# Antibody substitutions against phosphocarrier protein HPr

The target is phosphocarrier protein HPr from Gammaproteobacteria.

Target sequence: MESFDFNITNENGLHTRPGALLVKACKVFSSSVTVTKGERTVNAKSLMKLMGLGICKNDQILVVVEGDDEAEAIVYLHGFLAELKG

Starting antibody Fv, with VH and VL each numbered sequentially: VH: EVQLVESGGGLVQPGRSLRLSCTASGFRFQIYYMSWVRQAPGKGLEWVAEINHPVFNNHTEYAESVKGRFTISRDDSKSIVYLQMNSLRTEDTALYYCTRTSSYYDERDRGLYFYMDVWGKGTTVTVSS VL: DIQMTQSPSSVSASVGDRVTITCRASQSVGNYLNWYQQKPGKAPKLLIYATKSLQSGVPSRFSGSGSGTDFTLTISSLQPEDFASYFCQQSYVYPRTFGGGTKVEME

Folding the sequences together gives this model.
Amino acid sequence: MESFDFNITNENGLHTRPGALLVKACKVFSSSVTVTKGERTVNAKSLMKLMGLGICKNDQILVVVEGDDEAEAIVYLHGFLAELKG
Amino acid sequence: EVQLVESGGGLVQPGRSLRLSCTASGFRFQIYYMSWVRQAPGKGLEWVAEINHPVFNNHTEYAESVKGRFTISRDDSKSIVYLQMNSLRTEDTALYYCTRTSSYYDERDRGLYFYMDVWGKGTTVTVSS
Amino acid sequence: DIQMTQSPSSVSASVGDRVTITCRASQSVGNYLNWYQQKPGKAPKLLIYATKSLQSGVPSRFSGSGSGTDFTLTISSLQPEDFASYFCQQSYVYPRTFGGGTKVEME
């Protein structure tokens, strides 16, 4: 199990297109991926559930990855969130 | 295990076109940037082009010397990177390397670092009349 | 474009010598500076990324230092396999740019 905290920097947070891009990125990996905002945790491979968190710019999230490819996934997803725009 | 194998080089006349291919194996191709770097005979290294991964819509960047003439593309189903080279000039003569570009985010300084950690052996392009 | 200037362009050295290569950027590149080694007839190989982080498998006699515009690659005790050309490269902005290279050759 690997995890990191991240402060959202892109303008639209994880709404609409940035959220869809994160879901697409998570689906590359066989590991489970969850995103937590406050006390709510959702499956990051579900766009409906991810958008239900209402993640905006400057929100802090916790990303947790667990599975056979977790080491590769954690590095990629951390960099992915840092690259997000829009 | 991790390998990049370039092909498609050759001797061509100025103004002609050539397409280079780079076949990747041993790693998850779809999460990496891919690049082309060239080295003219007896000269240093020159970055040519870079392509992002499909999640970011395969965004591309080019050196000014090749903009409008060269096109980088990728086929993630085959793990292949291409360099389409049009309107070739004698100054394009070089050994062309395919590279894998890795990145990592350092939370201490909030830096996103890029580096070319895997290189192919290159394919030679000679442009002369 | 950010120009990368390496010095010296070549150095003659003996096994056991301490070798220092410098790289200067025309404007600040933060810590976004990589070093590559290229042996004759071979492809380049990554040595150092992010100014001072050693790539896996690179001997500890290699070290990188600097920030902003001025960077240094140091080989603390030159070995026979270290005779090669060395290139710095900034990854701060596009286009990515390399220094002109430094050839380390046997005296």

Every structure and outcome here reflects a computed view of the interface, not a laboratory measurement.

## VH H53->Y

What happens when tyrosine replaces this CDR-H2 histidine?

Prediction: Predicted affinity rises, and this design becomes the template, the basis for further substitutions. Histidine both hydrogen-bonds to target Y76 and rests against it, while tyrosine keeps only the packing. These contacts do not explain the gain.

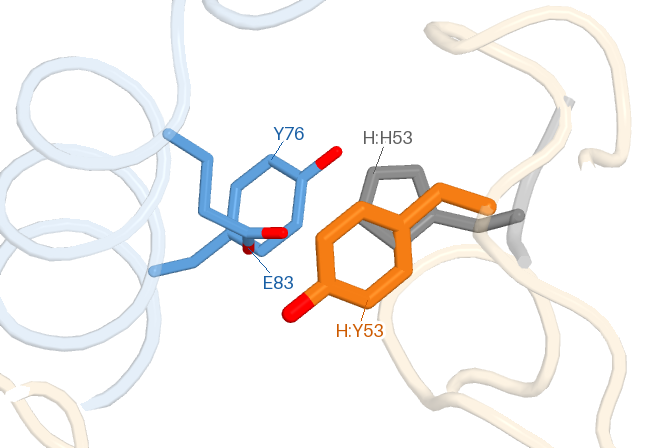
VH H53->Y near target Y76 and E83, with the old side chain gray, the new one orange and target residues blue. In every panel, a dashed line is a polar contact in that particular model; the text counts only contacts that most of the models share.

## VH Y33->K and F56->N

How does lysine in CDR-H1 fare alongside asparagine in CDR-H2?

Prediction: The design is a poorer predicted binder, so the template stays. VH K33 turns a hydrogen bond with target E83 into a salt bridge. VH F56 lies against target F80, E83 and L84, whereas asparagine only grazes the first two. Lost hydrophobic packing may outweigh the new charge pair, though the two effects are not separated.

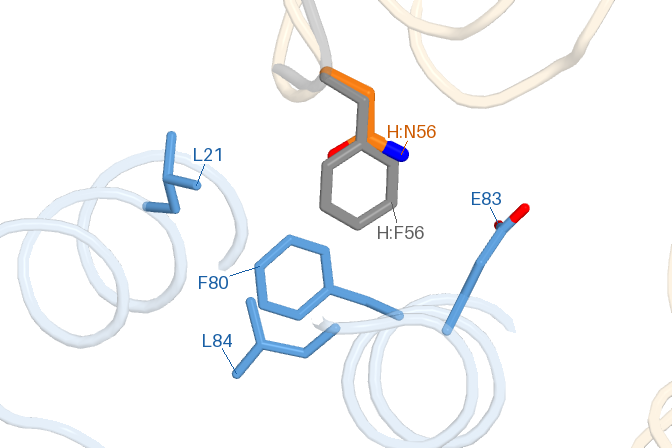
VH F56->N beside target L21, F80, E83 and L84.

## VH Y53->W

What does a larger ring do at VH position 53?

Prediction: Predicted affinity is about the same, and the template keeps tyrosine. Tryptophan extends the contact from target Y76 to G79, F80 and E83 as well. Covering more surface here apparently brings no net benefit.

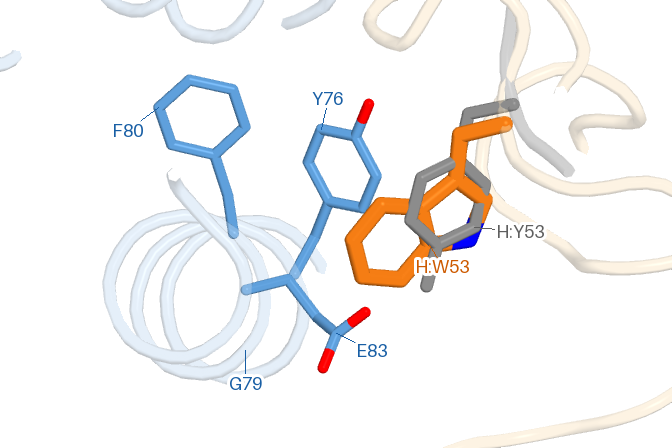
VH Y53->W with target Y76, G79, F80 and E83.

## VH F56->L

How does leucine compare with this CDR-H2 phenylalanine?

Prediction: Predicted affinity is lower, so phenylalanine remains. Leucine still meets target F80 and E83 but no longer reaches L84. Both side chains are hydrophobic, which suggests that the flat phenyl ring fits this patch better than a branched chain.

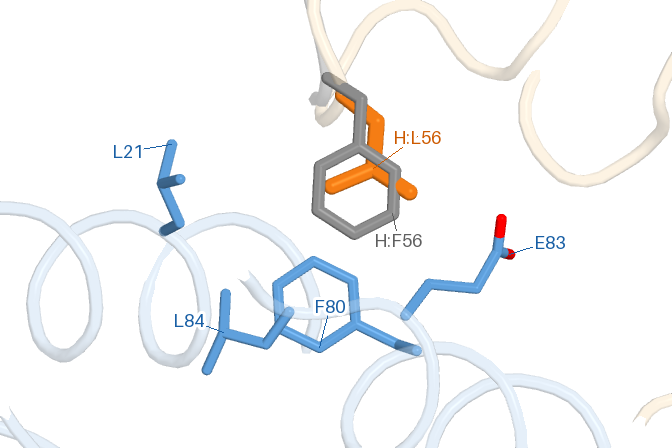
VH F56->L near target L21, F80, E83 and L84.

## VH R28->M and Y53->S

What follows from methionine in CDR-H1 and serine in CDR-H2?

Prediction: Predicted affinity falls sharply, and neither substitution is kept. VH R28 forms salt bridges with target D69 and E72 and a hydrogen bond to the backbone of target V28. Methionine loses these while still lying against target V28, F29 and E72. Serine hardly reaches target Y76, and VH F56 loses target L84. Either substitution could account for much of the drop.

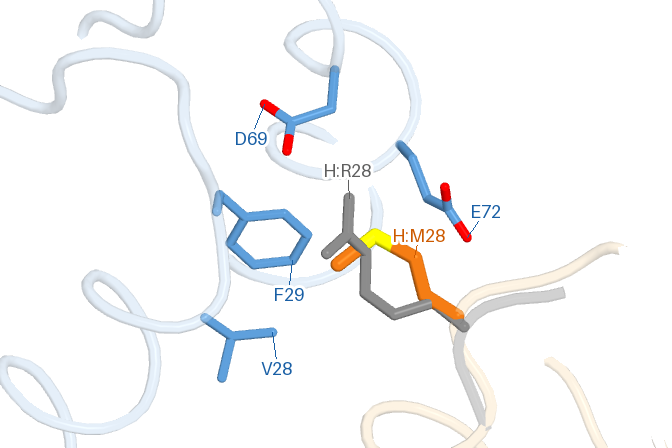
VH R28->M among target V28, F29, D69 and E72.

## VH Y105->I

What if isoleucine takes the place of this CDR-H3 tyrosine?

Prediction: The design is far inferior by the score, and tyrosine stays. Its ring spans target F6, on a strand, and H78 and A82, on a helix. Isoleucine retains only target H78, probably because it is too short to bridge the two elements.

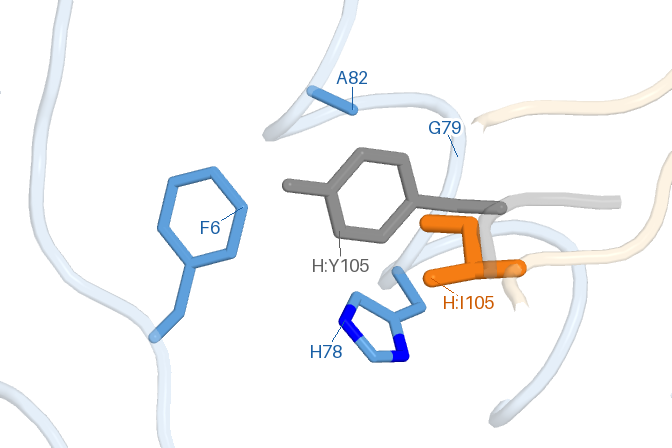
VH Y105->I with target F6, H78, G79 and A82.

## VH Y53->F

What is the effect of removing this tyrosine's hydroxyl?

Prediction: Predicted affinity falls, leaving the template unchanged. Both rings sit against target Y76, so the contacts offer no explanation. The site may prefer a side chain with a polar group, although the tyrosine shows no hydrogen bond to the target.

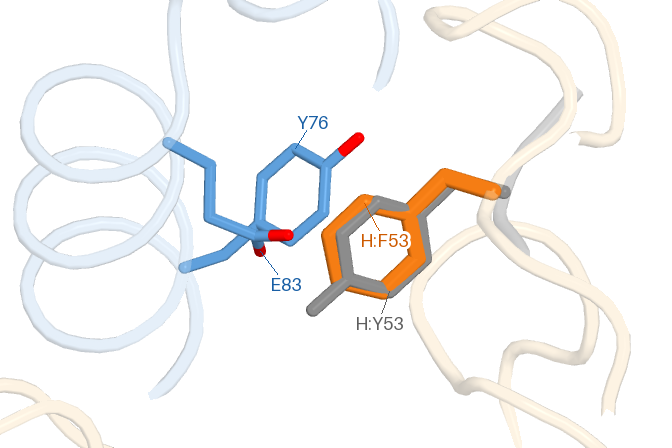
VH Y53->F beside target Y76 and E83.

## VH R28->M and F56->M

How does the design fare with methionine at both positions?

Prediction: It is a poorer predicted binder and is set aside. VH M28 touches target F29 and E72 but gives up arginine's salt bridges and its hold on target V28. VH M56 keeps target F80 and E83 while losing L84. Methionine supplies neither a charge nor a ring, and either absence could matter.

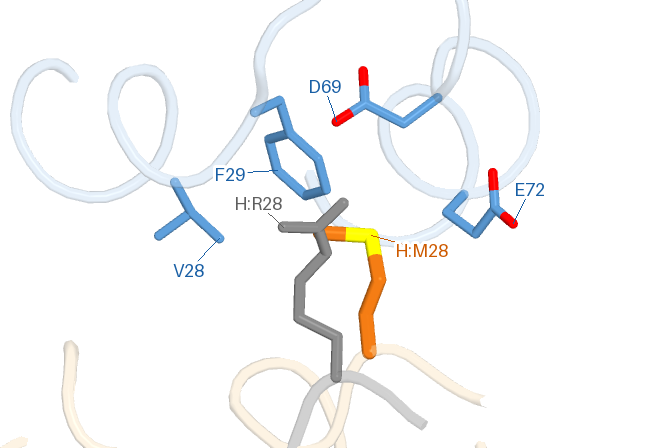
VH R28->M near target V28, F29, D69 and E72.

## VH I31->W and L112->N

What comes of pairing tryptophan in CDR-H1 with asparagine in CDR-H3?

Prediction: Predicted affinity is much lower, and the template stands. In the template, VH I31 nestles against target F29, E72 and Y76, and VH L112 rests on target E83. The new design cannot be placed reliably on the target, so its contacts are unknown. Crowding by tryptophan is plausible, but so is a cost from replacing leucine.

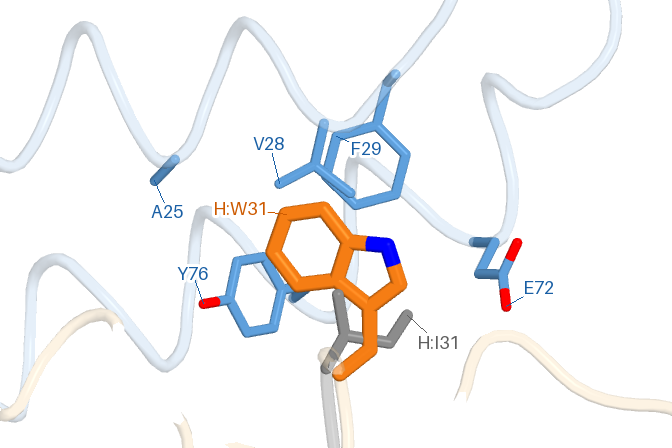
VH I31->W, overlaid on the template's pose, with target A25, V28, F29, E72 and Y76.

## VH F56->W

How does tryptophan do at VH position 56?

Prediction: The design is a far poorer predicted binder, so phenylalanine is retained. Tryptophan meets the same target residues, F80, E83 and L84, leaving the drop unexplained by contacts. Taken with the leucine result, this suggests a site sensitive to both size and shape.

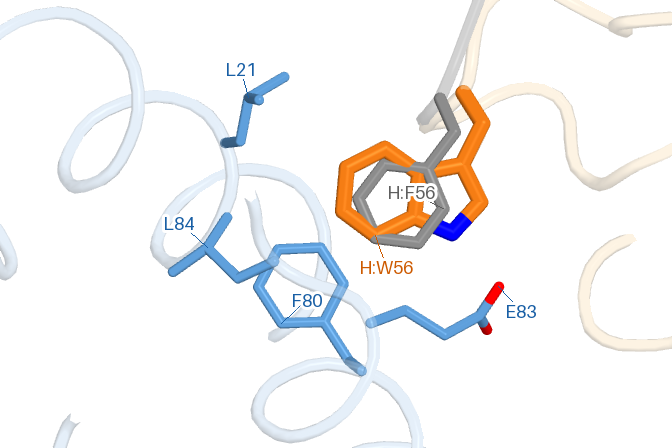
VH F56->W with target L21, F80, E83 and L84.

## VH I31->M

What happens when this CDR-H1 isoleucine becomes methionine?

Prediction: Predicted affinity falls steeply, and isoleucine stays. Methionine keeps target F29, E72 and Y76 and adds V28, while neighboring VH Q30 loses its own contact with target V28. That exchange hardly explains so large a drop. Compact, branched isoleucine may fit more snugly than a long, flexible chain.

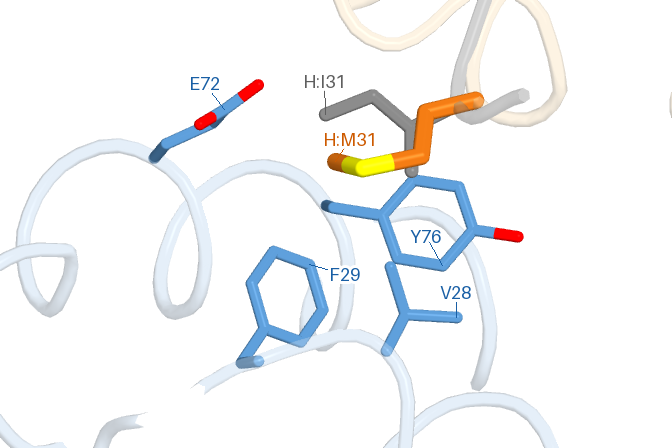
VH I31->M among target V28, F29, E72 and Y76.

## VH R28->V

What does valine do in place of this CDR-H1 arginine?

Prediction: The design is inferior by the score and is not carried forward. Valine only brushes target V28 and E72, losing the salt bridges, the backbone hydrogen bond and the packing against target F29. This acidic edge of the site appears to favor a long, positively charged side chain.

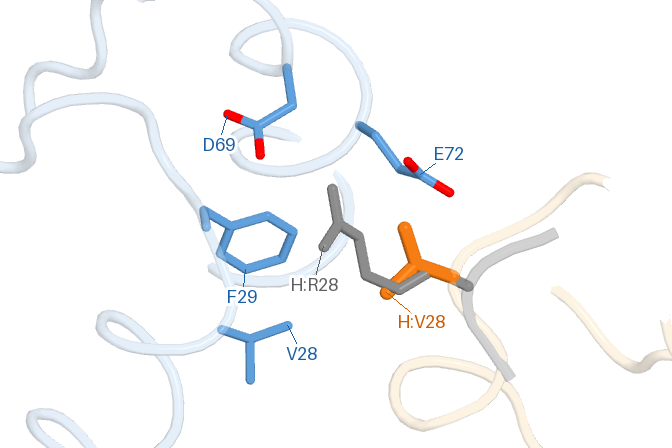
VH R28->V beside target V28, F29, D69 and E72.

## VH Y33->K and V55->I

How does lysine in CDR-H1 fare alongside isoleucine in CDR-H2?

Prediction: Predicted affinity is higher, and both substitutions enter the template. VH K33 forms a salt bridge with target E83 in place of tyrosine's hydrogen bond. VH I55, one carbon larger than valine, keeps target L21, K24 and F80 and adds A25. Elsewhere, VH N52 gains a hydrogen bond to target E83, and VH L112 reaches target A82.

Charge pairing and fuller packing may both help, but neither substitution is tested alone. The same lysine appears in the poorer design with VH F56->N, so its salt bridge does not guarantee a gain.

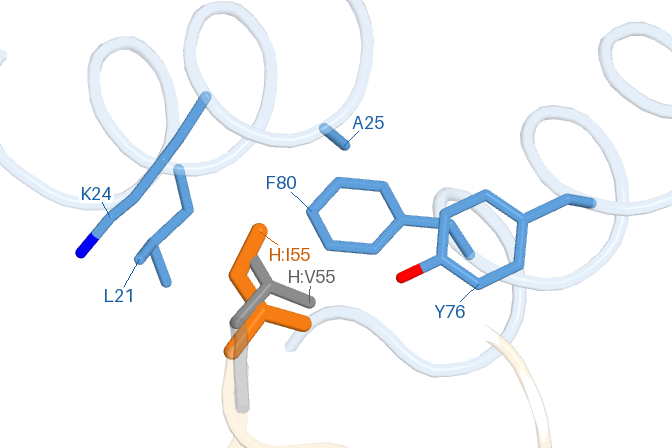
VH V55->I with target L21, K24, A25, Y76 and F80.

## VH Y53->D

What does a small acidic side chain do at VH position 53?

Prediction: The design is a better predicted binder and becomes the template. Aspartate trades ring packing for a hydrogen bond to target Y76. VH I55 now also touches target Y76, while VH F56 loses target L84. A short polar side chain may engage the tyrosine while leaving room for VH I55. The starting histidine also makes a hydrogen bond there, so that bond alone is unlikely to be the whole reason.

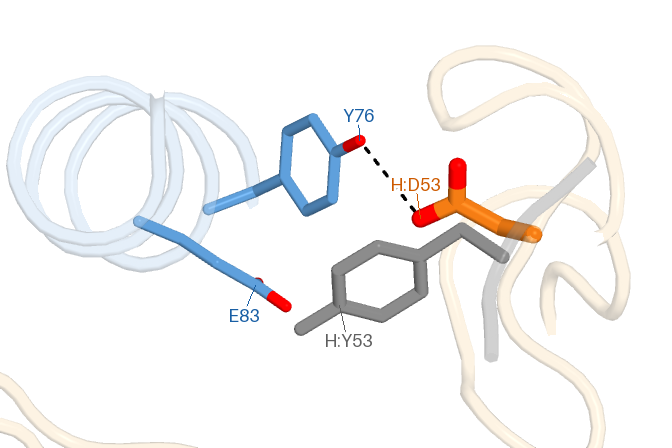
VH Y53->D near target Y76 and E83.

## VH D53->V

What if valine replaces that aspartate?

Prediction: Predicted affinity falls, so the template keeps aspartate. Valine's side chain cannot hydrogen-bond and scarcely meets target Y76. VH I55 also loses that tyrosine, although VH F56 regains target L84. Since valine is similar in size, aspartate's polarity probably matters as well as its compactness.

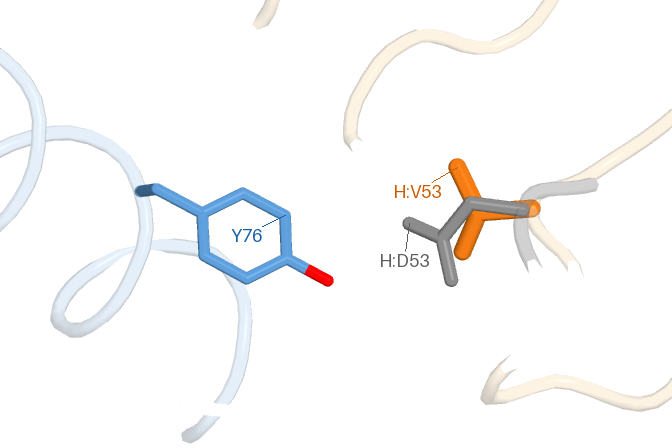
VH D53->V beside target Y76.

## VH R110->H

How does histidine compare with this CDR-H3 arginine?

Prediction: Predicted affinity is essentially unchanged, and arginine stays. It only skims target N7, and histidine makes no lasting contact, so this position seems to contribute little to the interface.

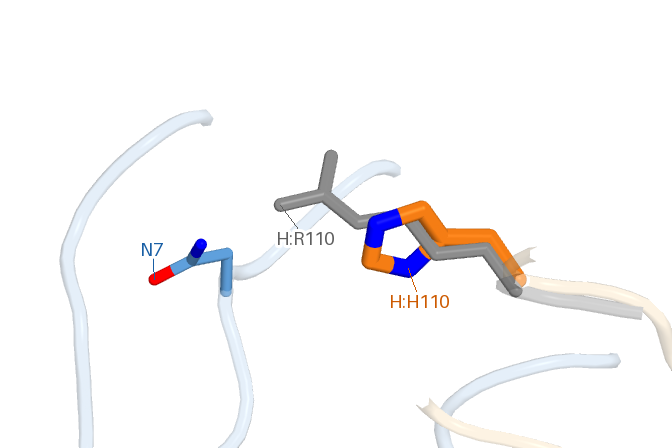
VH R110->H near target N7.

## VH Y33->K, H53->D and V55->I together

The best design overall carries these three substitutions relative to the start, with VL unchanged. It is a far better predicted binder than the starting antibody, and its interface is modelled with confidence.

Final sequence: VH: EVQLVESGGGLVQPGRSLRLSCTASGFRFQIYKMSWVRQAPGKGLEWVAEINDPIFNNHTEYAESVKGRFTISRDDSKSIVYLQMNSLRTEDTALYYCTRTSSYYDERDRGLYFYMDVWGKGTTVTVSS VL: DIQMTQSPSSVSASVGDRVTITCRASQSVGNYLNWYQQKPGKAPKLLIYATKSLQSGVPSRFSGSGSGTDFTLTISSLQPEDFASYFCQQSYVYPRTFGGGTKVEME

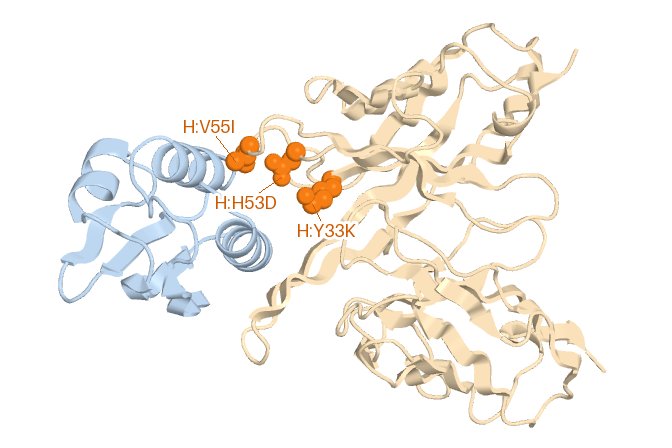
The whole final complex, with the target pale blue, the binder pale orange and the side chains from VH Y33->K, H53->D and V55->I as orange spheres.

## What does this target want from a binder?

The predictions favor an interface carried by the three VH loops. In CDR-H1, they favor arginine at VH 28 for target D69 and E72, and isoleucine at VH 31 against target F29, E72 and Y76. Lysine at VH 33, facing target E83, is favored in combination with isoleucine at VH 55, which fills the patch around target L21, A25 and F80.

In CDR-H2, aspartate is the preferred choice at VH 53 for target Y76, and phenylalanine at VH 56 for target F80, while VH N52 adds a hydrogen bond to target E83. In CDR-H3, the predictions favor tyrosine at VH 105 across target F6, H78 and A82.

They disfavor valine at VH 28, methionine at VH 31, purely nonpolar side chains at VH 53, leucine or tryptophan at VH 56, and isoleucine at VH 105. Matching charge, polarity and shape appears to do more for predicted affinity than simply touching more of the target.